Design review of a minibinder against a Kaiserbacteria SET domain protein

The surface under review is a patchwork of loops, short helices and strands, with acidic, basic and aromatic side chains among them. It belongs to a SET domain-containing protein from Candidatus Kaiserbacteria, and the sequence may represent just one domain.

Target sequence: MSSEPHAVRPRPGLGSGLFAARRFLKGEFVVEYTGERIPTSYADTLSSRYLFEVDDAWTIDAGEERHKGRFVNHSCAPNCEASARGGRIFIHAARAIAAGEELTIDYGDEYFDEFIRPVGCKCRQCSEQ

The binder has 67 residues, arranged as four strands and a helix.

Starting sequence: QGVRIEVRRDAQGRTIYEVYIEENVFAFRVLPDGRLVLVEEPVYGLDPNEAFRFYIHANRVLARALR

A model of the two together, with the target as the first chain:
Amino acid sequence: MSSEPHAVRPRPGLGSGLFAARRFLKGEFVVEYTGERIPTSYADTLSSRYLFEVDDAWTIDAGEERHKGRFVNHSCAPNCEASARGGRIFIHAARAIAAGEELTIDYGDEYFDEFIRPVGCKCRQCSEQ
Amino acid sequence: QGVRIEVRRDAQGRTIYEVYIEENVFAFRVLPDGRLVLVEEPVYGLDPNEAFRFYIHANRVLARALR
């Protein structure tokens, strides 16, 4: 019997995403953004699509598909939040999440909200209105 | 190596920073208050999420380079 709380599914025309396979309560752990821990200065030279900066010193590269956190996509109205602890990135439900919902975080930071929004965000939320 | 930054001027003399990641170019202008604004988007394939991930990386690399 599978105990996996989430599943990777295709999104037509939009690559893949990570989807809830069961209900999550607000604050519940969802997935860790695992990968190779590399110096951030080195990560800045790479063209990887799956870099997650932990801090100025360390970045996680989820280049291999076995790292399920890489499939958590961006949304301007996310249902999850990422937080750093002990050099690792943990993703938790920011609100109750029903089975079948796509698990999303806000990739942006203060910078996205100030600099990108005026030219248009292409996330699912912004594209749907 | 895999990421490089080039500088040019637009027709109004404003500085444009071009960040290259693989075959993609993200062009930014710096506003008077120091904010970066994307002024040219590259042509992407059919996966907007990967394009957005590259954009985030380009933005952070440039912001760090300008500090």

All structures and binding effects here are computed, and they would need confirming by experiment. Each variant is built from and compared with the reference, the best design so far. Mutations are always in the binder, and target residues are marked as such.

The first variant changes Arg35 to Asn in the fourth strand. The starting design cannot be placed reliably on the target, so the arginine has no known partner. The mutation seems unfavorable to predicted binding. Placement stays uncertain, leaving no contacts to explain why.

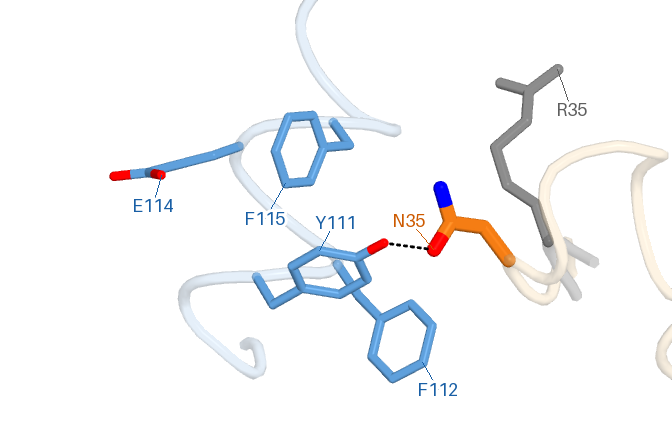
Arg35 to Asn near target Tyr111 and Phe115, with the old side chain gray, the new one orange and target residues blue. Here and below, any dashes link polar atoms that lie close in one sampled model; the description keeps to bonds found in a majority of the models.

Glu41 to Pro in the fourth strand comes with Asn49 to Glu in the helix, again without known contacts. The computed call is worse. No dependable pose emerges, though proline may disturb the strand.

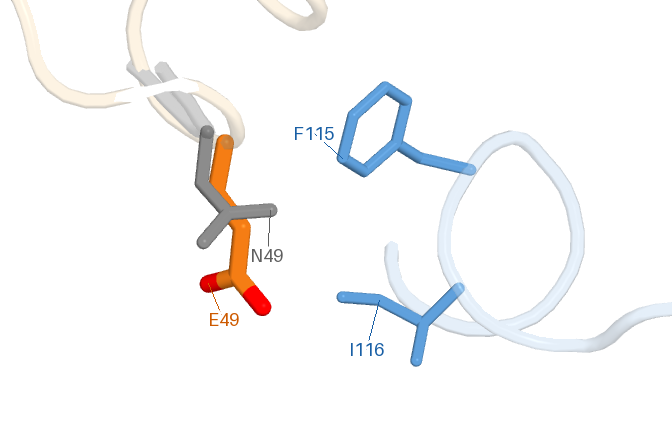
Asn49 to Glu, overlaid beside target Phe115 and Ile116.

Val3 to Tyr in the first strand and Val61 to Asn in the helix replace two small hydrophobic residues. Predicted engagement of the target wanes. With the binding mode still unresolved, the cause is unclear.

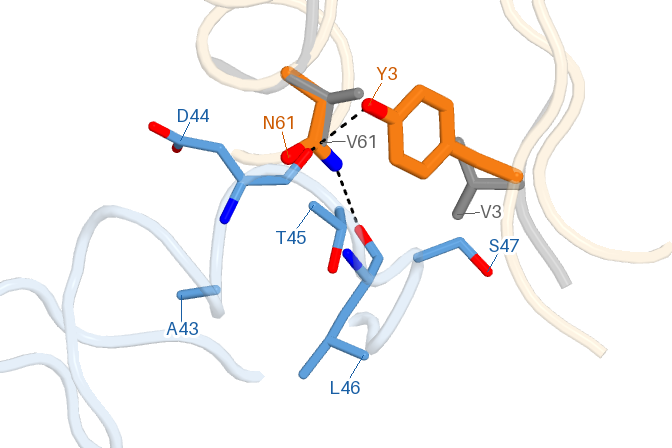
Val3 to Tyr and Val61 to Asn, overlaid beside target Ala43 through Ser47.

Arg53 to Lys and Arg64 to Leu replace two helix arginines. The modelled interface is likely worse than that of the reference. This variant also lacks a settled position, and the starting design remains the reference.

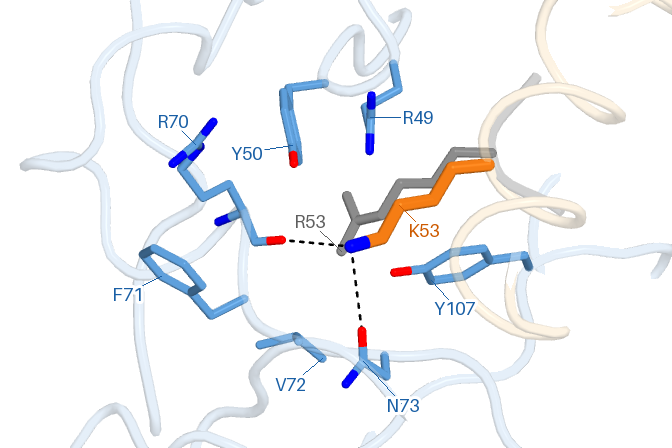
Arg53 to Lys near target Arg49, Tyr50 and Arg70.

Phe54 to Tyr adds a hydroxyl to a helix residue with no established partner. Predicted affinity improves, and this becomes the reference. The binder now has a defined pose, with Tyr54 lying against target Ser47 and Arg49 and hydrogen bonding to that serine's backbone. The hydroxyl probably helps anchor the binder on this loop, through a bond that the phenylalanine side chain cannot make.

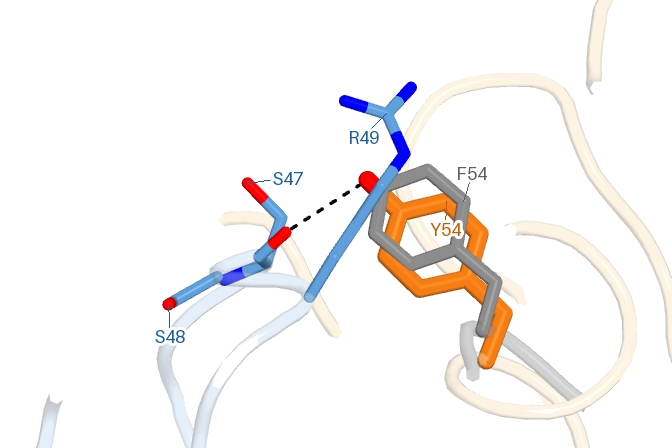
Phe54 to Tyr near target Ser47, Ser48 and Arg49.

The next variant combines Pro48 to Phe, Phe52 to Tyr, Arg53 to Tyr and Arg64 to His, all in the helix. Pro48 touches target Leu14 and Arg124, and Phe52 meets target His74, Tyr107 and Phe112. Arg53 hydrogen bonds to target Arg70, Val72 and Asn73, while Arg64 forms salt bridges with target Asp44, Glu53 and Asp56. The affinity forecast is a steep decline from the reference. The pose becomes unreliable. Histidine probably lacks the reach and charge to serve the acidic patch, but no single mutation can be blamed.

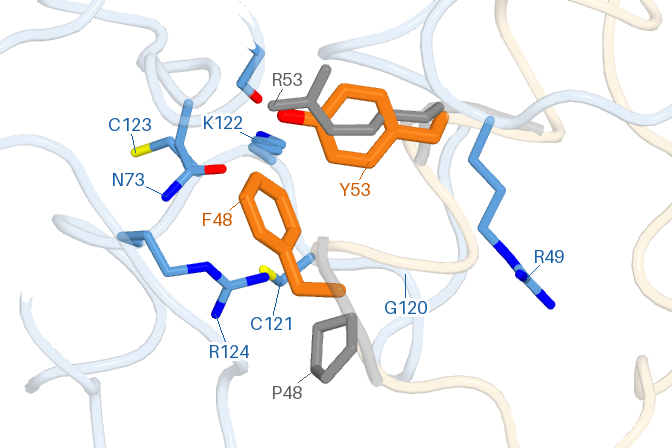
Arg53 to Tyr and Pro48 to Phe, overlaid beside target Arg49, Asn73 and Arg124.

Tyr55 to Val shrinks a helix residue that rests on target Phe112 and Ile116. It appears highly unfavorable to modelled binding, and the binder loses its defined position. Lost aromatic packing or valine's poor fit to a helix could be responsible.

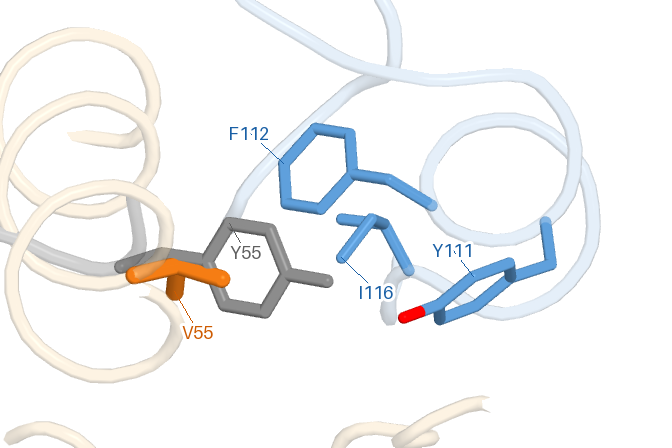
Tyr55 to Val, overlaid beside target Tyr111, Phe112 and Ile116.

Tyr55 to Lys replaces the same ring, together with Glu50 to Asp at a helix position touching target Arg49. The prediction is better, and both mutations are carried forward. The pose shifts and Asp50 gains a salt bridge with target Arg49. Lys55 only grazes target Gly120, and binder Arg35 leaves target Tyr111. The shorter acid may position its charge better, although its effect is not isolated.

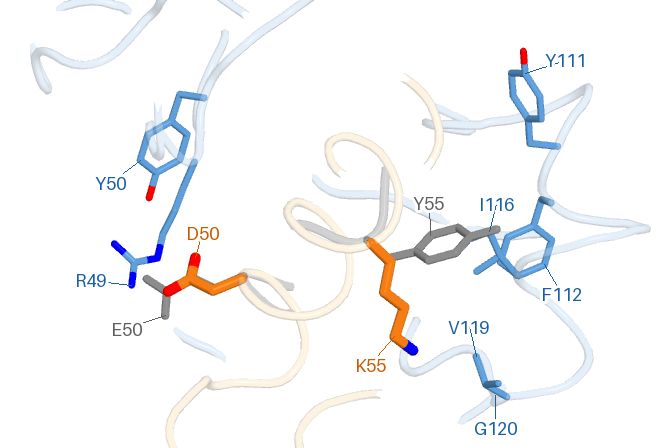
Glu50 to Asp and Tyr55 to Lys near target Arg49, Phe112 and Gly120.

Asp47 to Tyr, at a loop position without a steady partner, is paired with Lys55 to Val, at the residue skimming target Gly120. Expected engagement falls sharply. No trustworthy pose remains to separate the two effects.

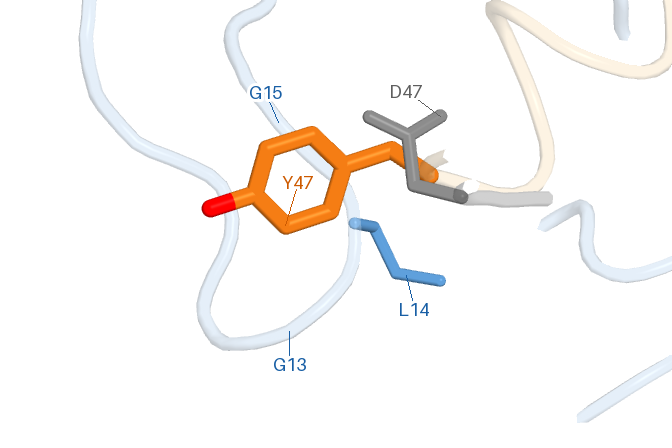
Asp47 to Tyr near target Gly13, Leu14 and Gly15.

Val3 to Ile, Asp50 to Asn, Arg60 to Tyr and Arg64 to Gln come together. Val3 sits against target Thr45 and Leu46, Arg60 meets target Tyr111, and Asp50 and Arg64 supply salt bridges. The computed interface is likely far worse than the reference's, and its geometry is uncertain. Neutralizing both salt-bridging residues is a plausible cause.

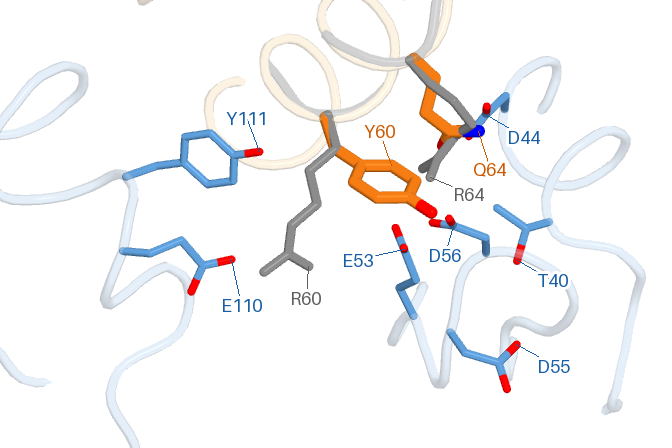
Arg60 to Tyr and Arg64 to Gln, overlaid beside target Asp44, Glu53, Asp56 and Tyr111.

Asp47 to Tyr is then made alone, replacing the loop aspartate that has no lasting target contact. Predicted affinity is greatly reduced, and the binder no longer docks reliably. Contacts do not explain this, though the aspartate might stabilize the start of the adjoining helix.

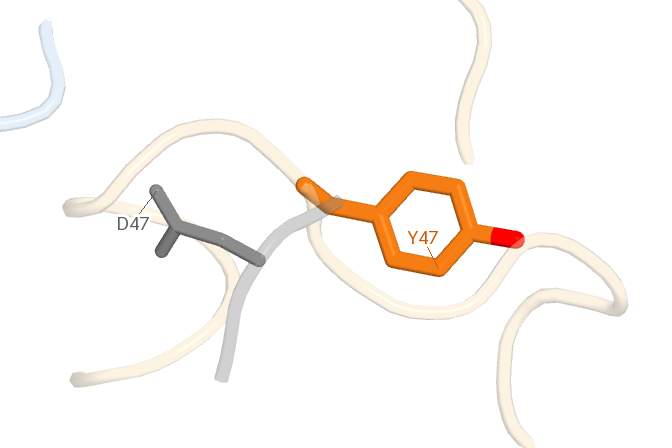
Asp47 to Tyr, shown as an overlay.

Glu41 to Ile, Lys55 to Asn, Arg60 to Glu and Arg67 to Asp form the next variant. The first two positions make little or no contact, Arg60 touches target Tyr111, and the terminal Arg67 pairs with target Asp56. The affinity estimate drops far below the reference, with no credible pose. The new acids may be repelled by the target's acidic patch.

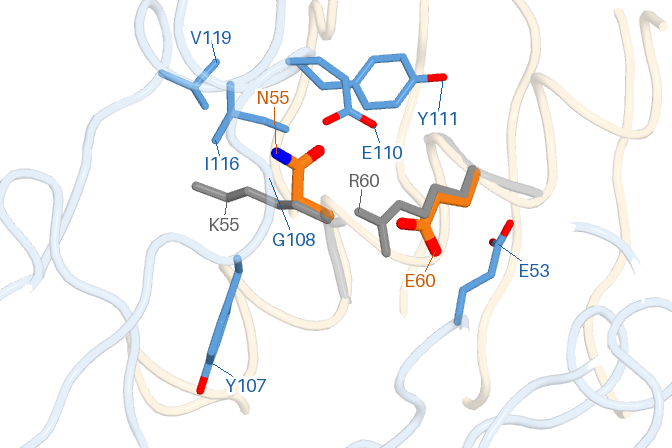
Arg60 to Glu and Lys55 to Asn, overlaid beside target Glu53, Tyr111 and Ile116.

Lys55 to Val alone replaces the lysine that brushes target Gly120. It seems strongly unfavorable to predicted binding. Val55 meets target Phe115 and Ile116, and binder Phe28 and Leu38 also reach that phenylalanine, but binder Arg67 loses its salt bridge to target Asp56. Added hydrophobic contact is therefore no guarantee of improvement. Valine fares badly here in place of either tyrosine or lysine, suggesting that its branched shape suits this helix position poorly.

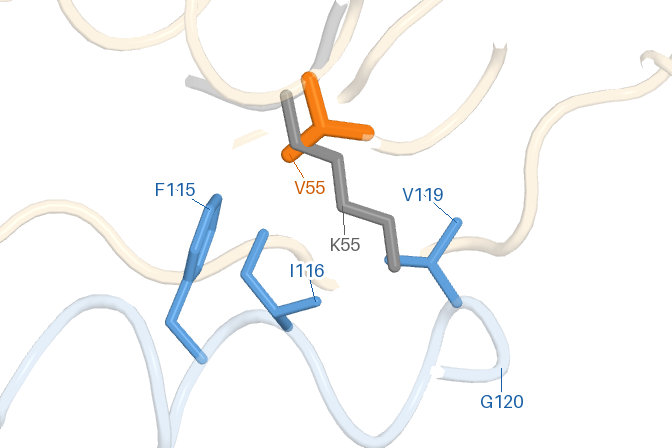
Lys55 to Val near target Phe115, Ile116 and Gly120.

Ile21 to Leu alters a second-strand residue lying against target Ser47. The modelled verdict is worse. Leucine scarcely reaches the serine, and binder Gly2 loses a backbone hydrogen bond with target Thr45, although binder Asp47 gains contact with target Leu14. Isoleucine's shape probably seats this edge better.

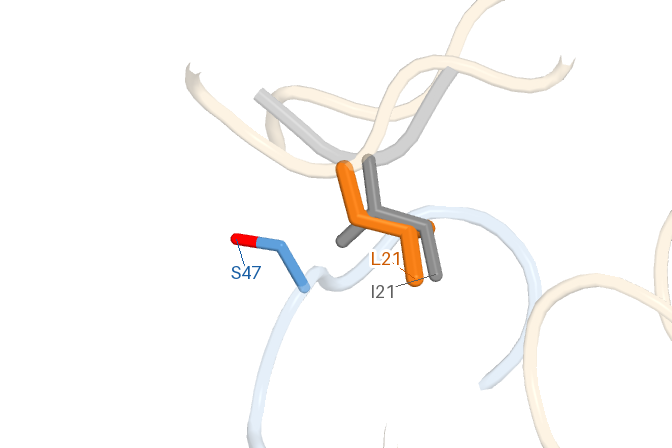
Ile21 to Leu near target Ser47.

Arg29 to Leu in the third strand, Val37 to Gln and Pro42 to Glu in the fourth, and Asp47 to Tyr in the loop all replace residues without steady target contacts. Predicted engagement intensifies, and this becomes the reference. Tyr47 lies across target Gly13, Leu14 and Gly15, where the glycines may leave room for a flat ring. Gln37 just reaches target Arg117, while Leu29 and Glu42 find no steady partner. Binder Asn49 gains hydrogen bonds to target Asn73, Tyr107 and the His74 backbone, but those from binder Gly2 to target Thr45 and binder Arg53 to target Asn73 are lost. Since Tyr47 alone fares badly, its effect apparently depends on the accompanying mutations.

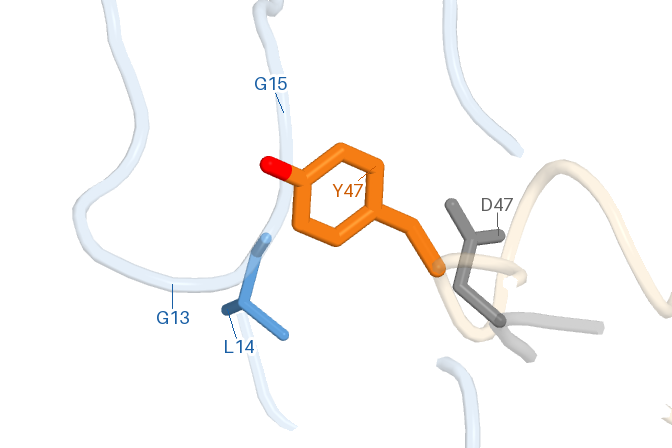
Asp47 to Tyr beside target Gly13, Leu14 and Gly15.

Pro48 to Ser and Phe52 to Ser replace helix residues touching target Leu14 and target His74 and Tyr107, respectively. The predicted interface is likely far worse than that of the reference, and placement becomes uncertain. Small polar serines probably cannot replace the packing of these rings.

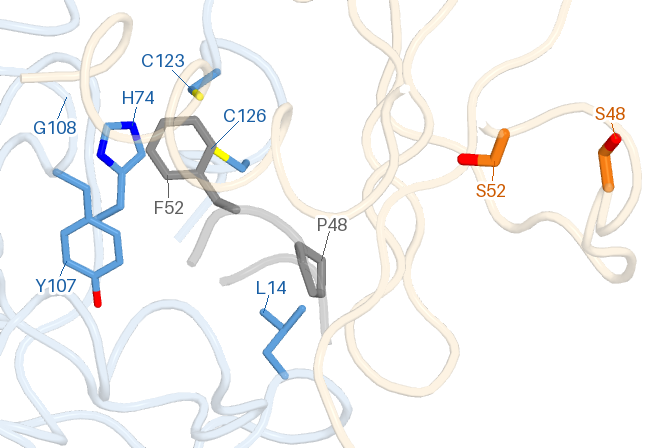
Phe52 to Ser and Pro48 to Ser, overlaid beside target Leu14, His74 and Tyr107.

The best design overall carries Arg29 to Leu, Val37 to Gln, Pro42 to Glu, Asp47 to Tyr, Glu50 to Asp, Phe54 to Tyr and Tyr55 to Lys. It is predicted to bind far better than the start, with a confidently modelled interface.

Final sequence: QGVRIEVRRDAQGRTIYEVYIEENVFAFLVLPDGRLQLVEEEVYGLYPNDAFRYKIHANRVLARALR

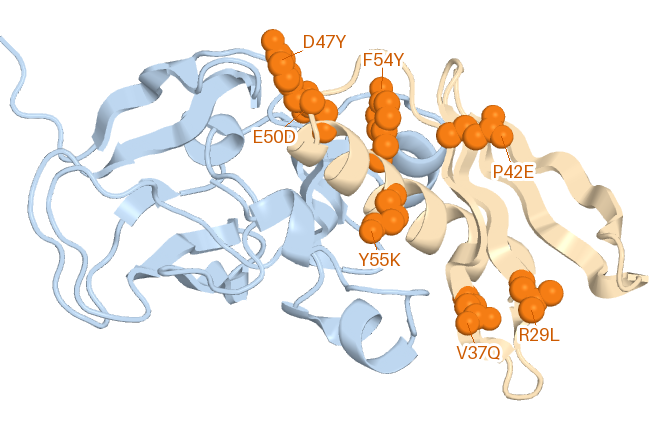
The final complex, with the target pale blue, the binder pale orange and side chains that differ from the start as orange spheres.

The predictions favor a binder whose helix carries most of the interface. The clearest preference is tyrosine at binder position 54, bonding to the backbone of target Ser47, with isoleucine at 21 against the same serine. Contacts and grouped mutations also support aspartate at 50 for target Arg49, asparagine at 49 and arginine at 53 for hydrogen bonds around target Tyr107, and proline at 48 and phenylalanine at 52 for packing. Arginines at 60, 64 and 67 complement the acidic patch of target Asp44, Glu53 and Asp56.

The predictions disfavor valine at 55, leucine at 21, and combinations that remove the salt-bridging charges or shrink the rings at 48 and 52. Tyrosine at 47 is favored only in the company of binder Leu29, Gln37 and Glu42, so that set is best kept together until its members are tested separately.